Side-chain changes in a nanobody modelled against endodeoxyribonuclease RusA

The target is endodeoxyribonuclease RusA from Sphingomonadaceae: MMEFSFTVPGVPVGKGRPRFVKATGRAYTPEKTASYESLIAYAASQAMRGAQPINAPIGIKVQAVFPIPASWTKKRKESAVWHTSKPDGDNILKALGDALNGIVWADDSQVARTSIAKVYGDVPGLHVFVEALGV

The starting nanobody, numbered sequentially along its chain, is: DVQLQESGGGSVQAGGSLTLSCTASGLVDYLDVFGWYRQAPGKERELIATILSNGTKYYKDSVQGRFIITRDNTGDNTKSTVTLQMNRLKPEDTAVYYCNTFDSEEKAFTWGQGTRVTVSS

Predicted structure:
Amino acid sequence: MMEFSFTVPGVPVGKGRPRFVKATGRAYTPEKTASYESLIAYAASQAMRGAQPINAPIGIKVQAVFPIPASWTKKRKESAVWHTSKPDGDNILKALGDALNGIVWADDSQVARTSIAKVYGDVPGLHVFVEALGV
Amino acid sequence: DVQLQESGGGSVQAGGSLTLSCTASGLVDYLDVFGWYRQAPGKERELIATILSNGTKYYKDSVQGRFIITRDNTGDNTKSTVTLQMNRLKPEDTAVYYCNTFDSEEKAFTWGQGTRVTVSS
């Protein structure tokens, strides 16, 4: 498997930072509530078709497609191309990197080339292209 | 360990409805994603619906508008039930239906054993 792509359906979500410190001061694991990362892992695992994680440098290219808010004026909707609101692109990439560890690669330190574009579009989703580099 | 049990399969005439259930038992806290798949005779297993722990849902185009996936949010961390309401069934919906979930700790799928649905013309 030298290269492949997969799509994660739904409005893209970035890696959040917990703001709740307290409850009990005890280290509760937020991974149980990280549904988007689980969906990424689910979609990537299907695309791997049982293959082992790639043992090579990795390049990834990501297109994050967001829905145009229904509340926007008609003029604003007509000019909607680039998504310039939350979530930040680096937080999307962080969620992707964490979710794909042990599935697409062993560790996200293997990712040597990364690009992301955030755009508005009719069908929200995260489109991920993965390729092994230097072969 | 998490175990999945499907139920609700059977025979129905075209145009009819069936409700499938998938009960997950065990330590279900880590089960963020459930999927329903089907495998028609001689075909590969295909994903038809997905539900997240936050209630978000996704459907394959061939079932969009006819099938409804839901998840019971009981708050109990030892059991979770995922339901597939199948409406306006067609003969091409005839298949064995499987549910699965993804264990984010083990990075592995857990599958049910399947329940058979037959739709007669």

All structures and binding effects described here come from computation, not measurement.

The first candidate, L52F in CDR2, ranks far below the starting design, which remains the template. The binder's Leu52 lies against Ser35 and Leu39 on a target helix. With phenylalanine the model finds no reliable binding arrangement, suggesting that a rigid ring is hard to fit where the branched leucine sits.

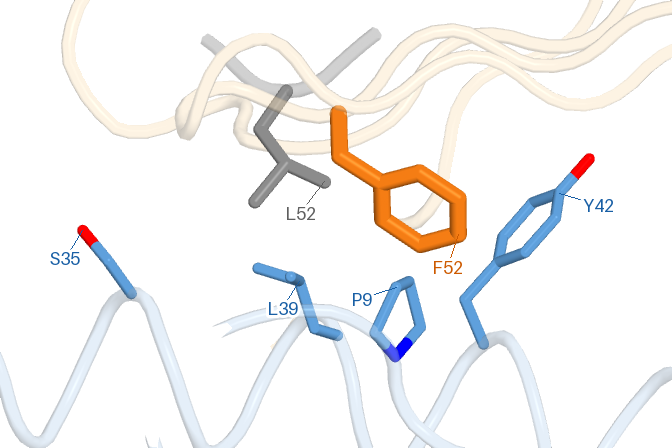
L52F is shown with the old side chain in gray, the new one in orange, and target residues Pro9, Ser35, Leu39 and Tyr42 in blue. Each close-up shows one of several predicted models, with close polar atoms joined by dashes; the text goes by what most predictions agree on, which may be fewer bonds.

F102I, in CDR3, ranks about level with the template and is not kept. The binder's Phe102 covers target Ala41, Tyr42, Ser45 and Ile103, whereas isoleucine reaches only Ala41 and Tyr42. New hydrogen bonds from the binder's Lys107 to the backbone of target Asp98 and Ala99 may offset the smaller hydrophobic footprint.

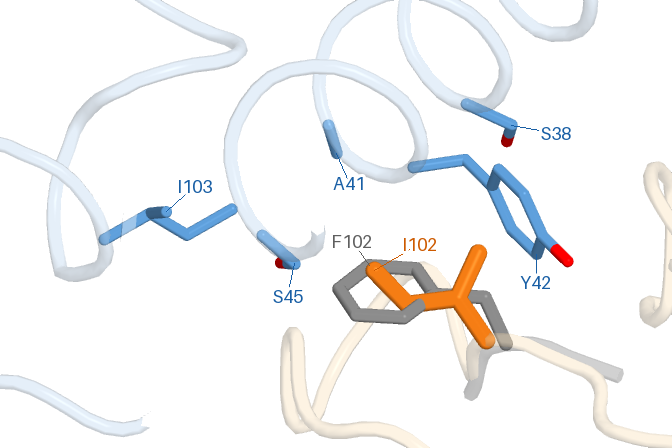
F102I is shown beside target Ser38, Ala41, Tyr42, Ser45 and Ile103.

The CDR3 change F109V is expected to help, and this candidate becomes the template. The binder's Phe109 touches target Tyr42, Ser45 and Gln46, while valine retains only Gln46. The binder's Tyr37 also loses its hold on Tyr42. These losses do not explain the gain, but they suggest that a ring is unnecessary at position 109.

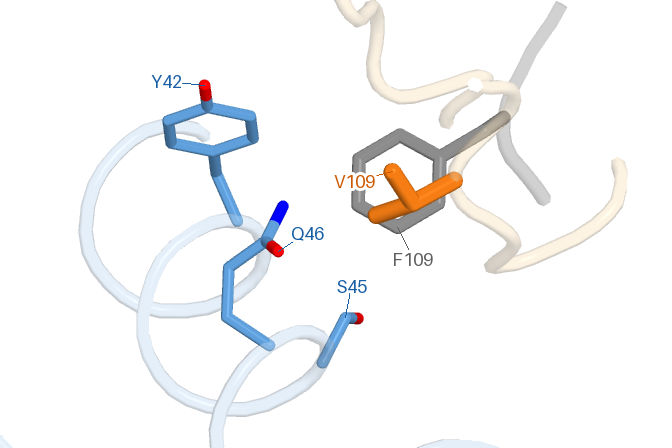
F109V is shown with target Tyr42, Ser45 and Gln46.

With G35T in CDR1, the nanobody is much less likely to bind, by the model, and the template stands. The binder's Gly35 only grazes target Tyr42. Threonine presses against that ring and the Tyr37 hydrogen bond to it returns, but the binder's Phe102 loses target Ile103. The space left by glycine may be needed to seat Tyr42 without displacing the surrounding binder residues.

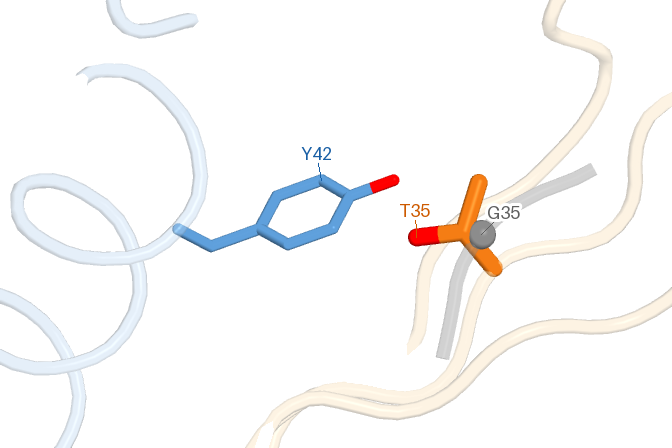
G35T is shown next to target Tyr42.

D32V, also in CDR1, scores below the template and is dropped. The binder's Asp32 hydrogen-bonds to target Ser38. Valine touches both Ser35 and Ser38 but offers their hydroxyls no polar partner, so the lost bond probably matters more than the added contact.

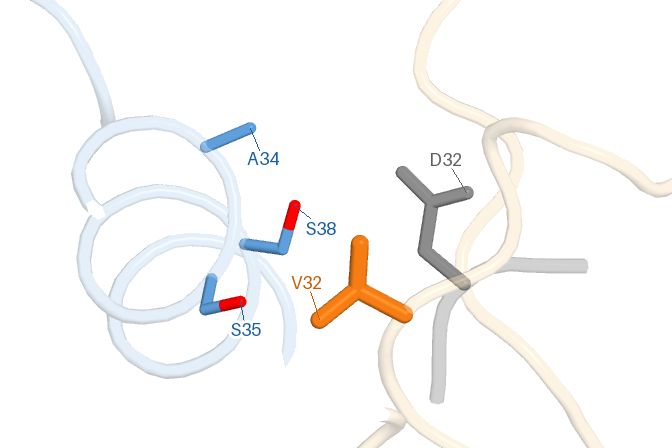
D32V is shown with target Ala34, Ser35 and Ser38.

F102K is expected to hurt badly and is not adopted. The binder's Phe102 occupies a largely nonpolar patch around target Ala41, Tyr42 and Ile103, and with lysine no dependable complex is predicted. Since isoleucine is tolerated here, the likely problem is burying a charge, more than losing the ring.

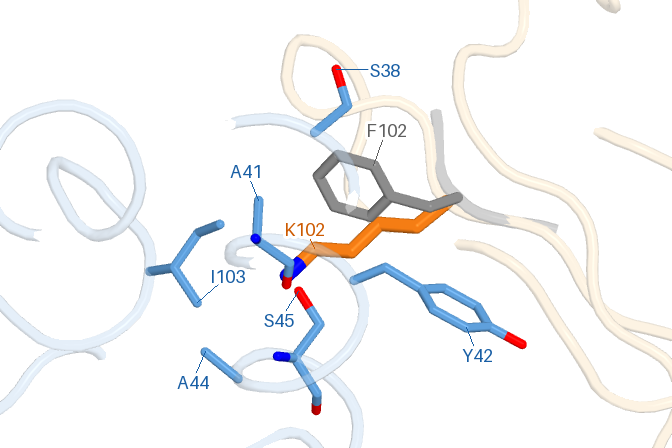
F102K is laid onto the template's pose, among target Ser38, Ala41, Tyr42, Ala44, Ser45 and Ile103.

The L52Y candidate ranks far lower than the template, which is retained. Tyrosine keeps leucine's contact with target Leu39 but exchanges Ser35 for Pro9, and the nanobody shifts on the target. The binder's Glu44 gains a salt bridge to target Arg49, while its Val33 loses Ser38 and its Tyr58 loses Gly10 and Leu39. As with phenylalanine, the ring seems too bulky for the original arrangement.

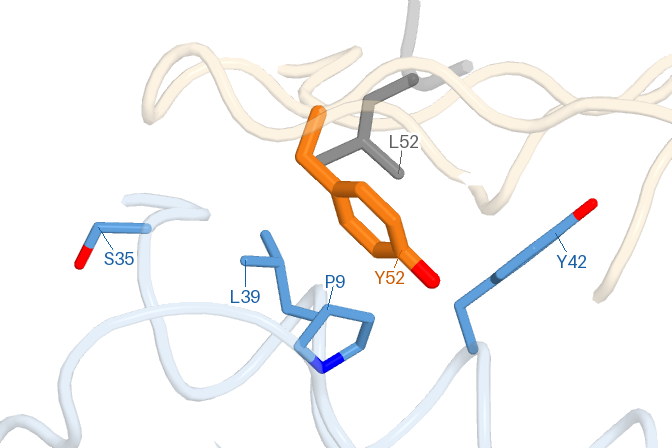
L52Y is shown with target Pro9, Ser35, Leu39 and Tyr42.

V33L in CDR1 also scores far below the template and is set aside. The binder's Val33 rests on target Ser38 and Tyr42, whereas leucine meets Leu39 and Tyr42. The binder's Phe102 picks up Ser38 but loses Ser45 and Ile103. One extra carbon and a different branch point appear enough to disturb the neighboring CDR3 fit.

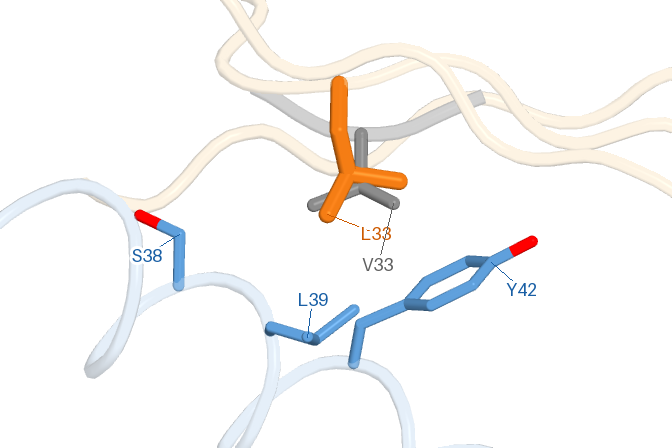
V33L is shown beside target Ser38, Leu39 and Tyr42.

L52H is expected to hurt, so Leu52 stays. Histidine preserves the contacts with target Ser35 and Leu39 and adds hydrogen bonds to the Ser35 backbone and to Ser38, but the binder's Tyr58 loses Gly10 and Leu39. The smaller, polar ring costs less than phenylalanine or tyrosine, yet leucine's shape still appears to suit the site better.

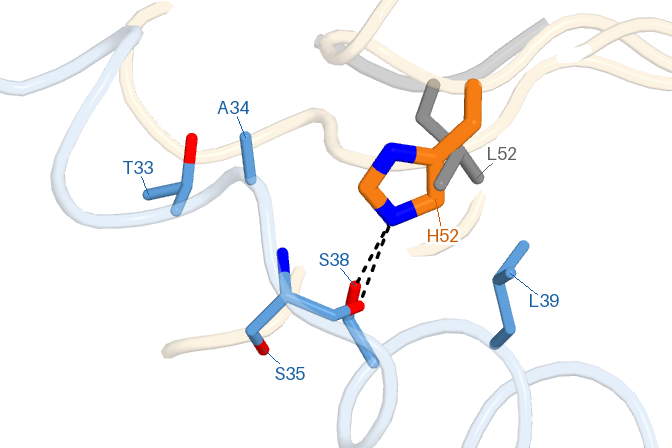
L52H is shown with target Thr33, Ala34, Ser35, Ser38 and Leu39.

D32S+N54D+F102W ranks higher and becomes the template. In the binder, Ser32 keeps the hydrogen bond that aspartate makes to target Ser38. Asp54 in CDR2 retains asparagine's contact with target Glu31 and hydrogen bond to Ser35, and fits more closely against that serine. The broader ring of Trp102 covers the same target residues as phenylalanine and extends to Ser38. The binder's Tyr37 regains its hydrogen bond to Tyr42, while its Lys107 and Val109 lose Ile103 and Gln46, respectively. Wider hydrophobic coverage with polar bonds preserved is a plausible explanation, but no single change can be credited.

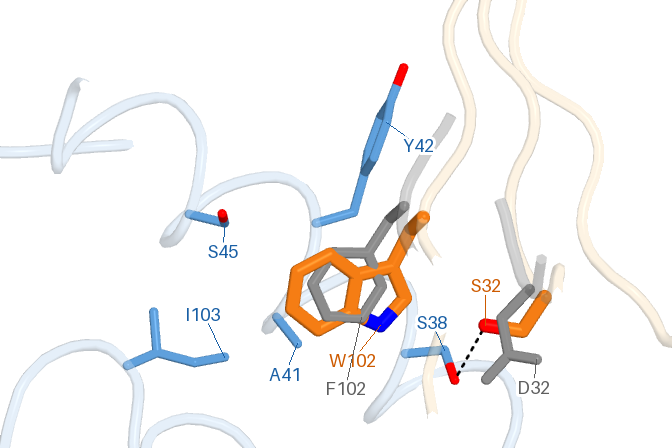
F102W and D32S are shown with target Ser38, Ala41, Tyr42, Ser45 and Ile103.

F34M+Y58N+V109P, spanning the three CDRs, is far less likely to bind, by the model, and is discarded. In the template, the binder's Tyr58 lies against target Pro9, Gly10 and Leu39, Phe34 skims Tyr42, and Val109 is only marginally near Tyr42, Ser45 and Gln46. No trustworthy complex emerges for the candidate. Asparagine removes an aromatic surface, methionine may alter the nanobody's core, and proline constrains the backbone, but their effects cannot be separated.

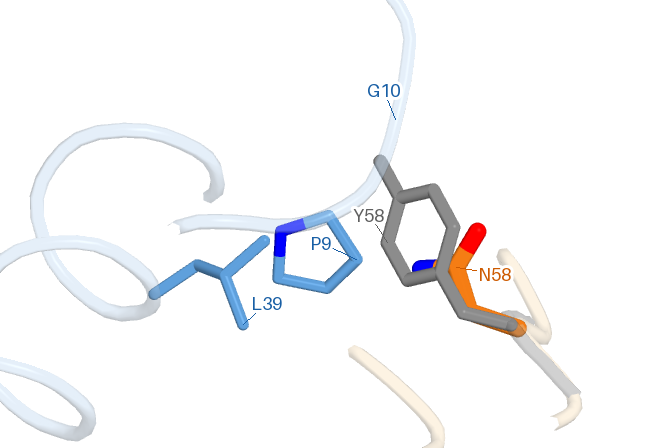
Y58N is laid onto the template's pose, beside target Pro9, Gly10 and Leu39.

D54F+T56N+S104F scores far below the template and goes no further. The binder's Asp54 touches target Glu31 and hydrogen-bonds to Ser35, while Thr56 in CDR2 and Ser104 in CDR3 only brush target Lys32 and Ser38, respectively. The model cannot place this candidate with confidence. Large nonpolar rings may be poorly suited to these polar surroundings, though the responsible change is unknown.

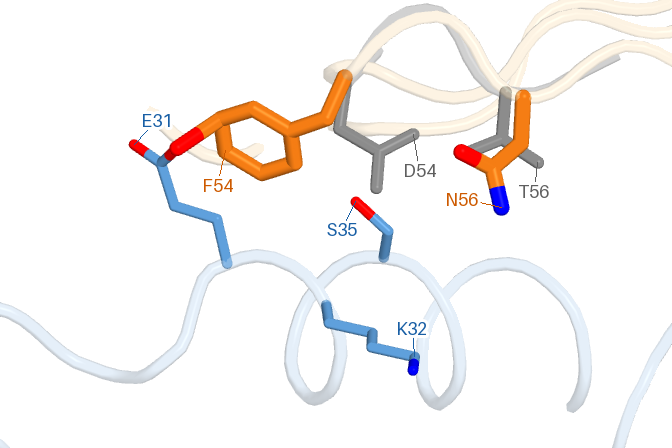
D54F and T56N are shown with target Glu31, Lys32 and Ser35.

S104K is expected to help and is carried into the template. Like the serine it replaces, the binder's Lys104 makes only glancing contact with target Ser38, so the contacts do not account for the improvement. A positive charge might temper the acidic stretch of CDR3 around it, but this is conjecture.

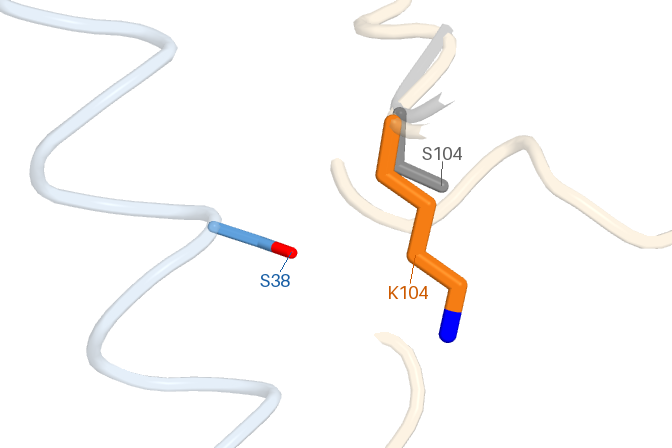
S104K is shown near target Ser38.

Y58H in CDR2 scores about the same as the template, and Tyr58 is kept. Histidine maintains tyrosine's contact with target Pro9 but gives up Gly10 and Leu39. A ring against the proline may supply most of what this position contributes.

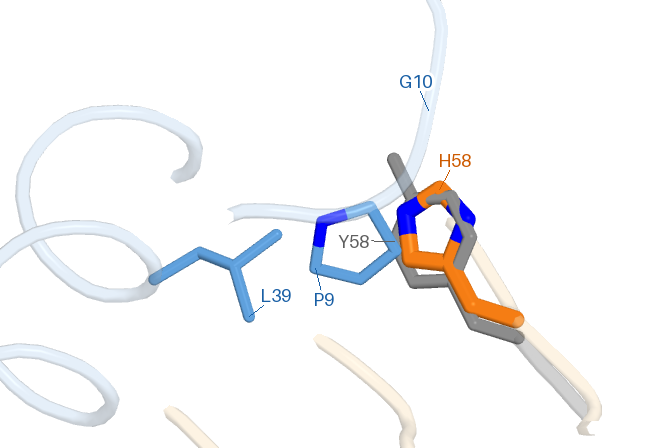
Y58H is shown with target Pro9, Gly10 and Leu39.

T50L, in CDR2, ranks above the template and replaces it. The binder's Thr50 scarcely reaches target Leu39 and Tyr42, whereas leucine settles against Pro9 and Tyr42. The longer, nonpolar side chain probably fills space between the target's strand and helix that threonine leaves open.

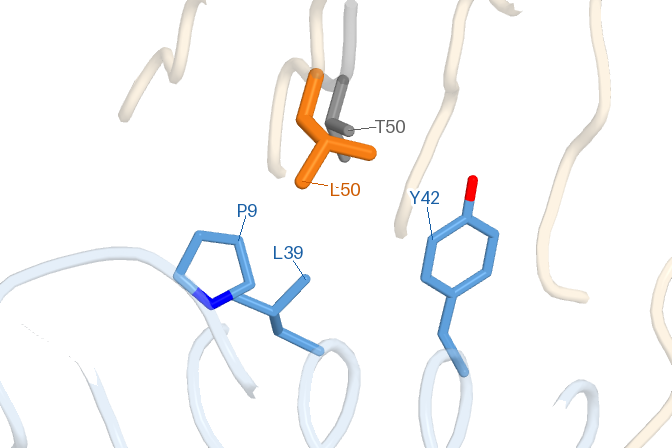
T50L is shown with target Pro9, Leu39 and Tyr42.

The best design overall carries D32S+T50L+N54D+F102W+S104K+F109V. It ranks far above the starting nanobody, and its interface is predicted with confidence. Its sequence is: DVQLQESGGGSVQAGGSLTLSCTASGLVDYLSVFGWYRQAPGKERELIALILSDGTKYYKDSVQGRFIITRDNTGDNTKSTVTLQMNRLKPEDTAVYYCNTWDKEEKAVTWGQGTRVTVSS

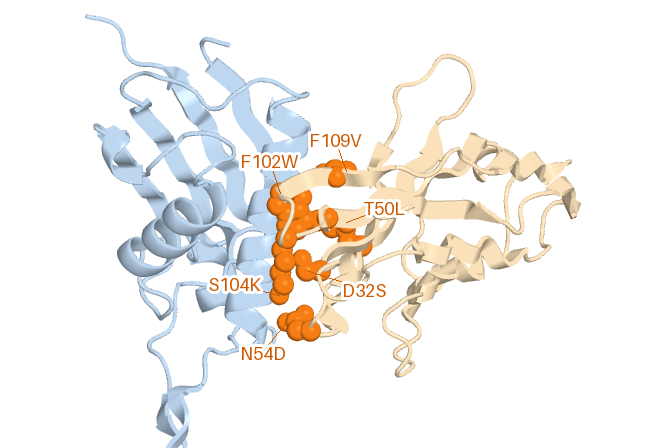
The whole final complex is shown with the target in pale blue, the binder in pale orange, and side chains that differ from the start as orange spheres.

The predictions favor a binder that surrounds Tyr42 on the target helix running from Glu31 to Gln46. The binder's Val33, Leu50 and Trp102 provide nonpolar surface around that ring, while its Tyr37 and Asn100 hydrogen-bond to it, with Tyr37 also bonding to target Gln46. Binder position 102 suits a hydrophobic side chain over target Ala41 and Tyr42, with an aromatic ring extending to Ile103. Target Pro9 is well served by leucine at binder position 50 and a ring at 58, and target Leu39 by leucine at 52. Target Ser35 and Ser38 call for small polar partners, supplied by the binder's Ser32, Ser53 and Asp54. At the margins, valine at binder position 109 and lysine at 104 are favored for reasons the contacts leave unclear.

The predictions disfavor rings at binder position 52, enlarging Val33 or Gly35, a positive charge at 102, and a nonpolar residue at 32. Added contacts or hydrogen bonds are not expected to help when they come at the expense of a neighboring residue's fit.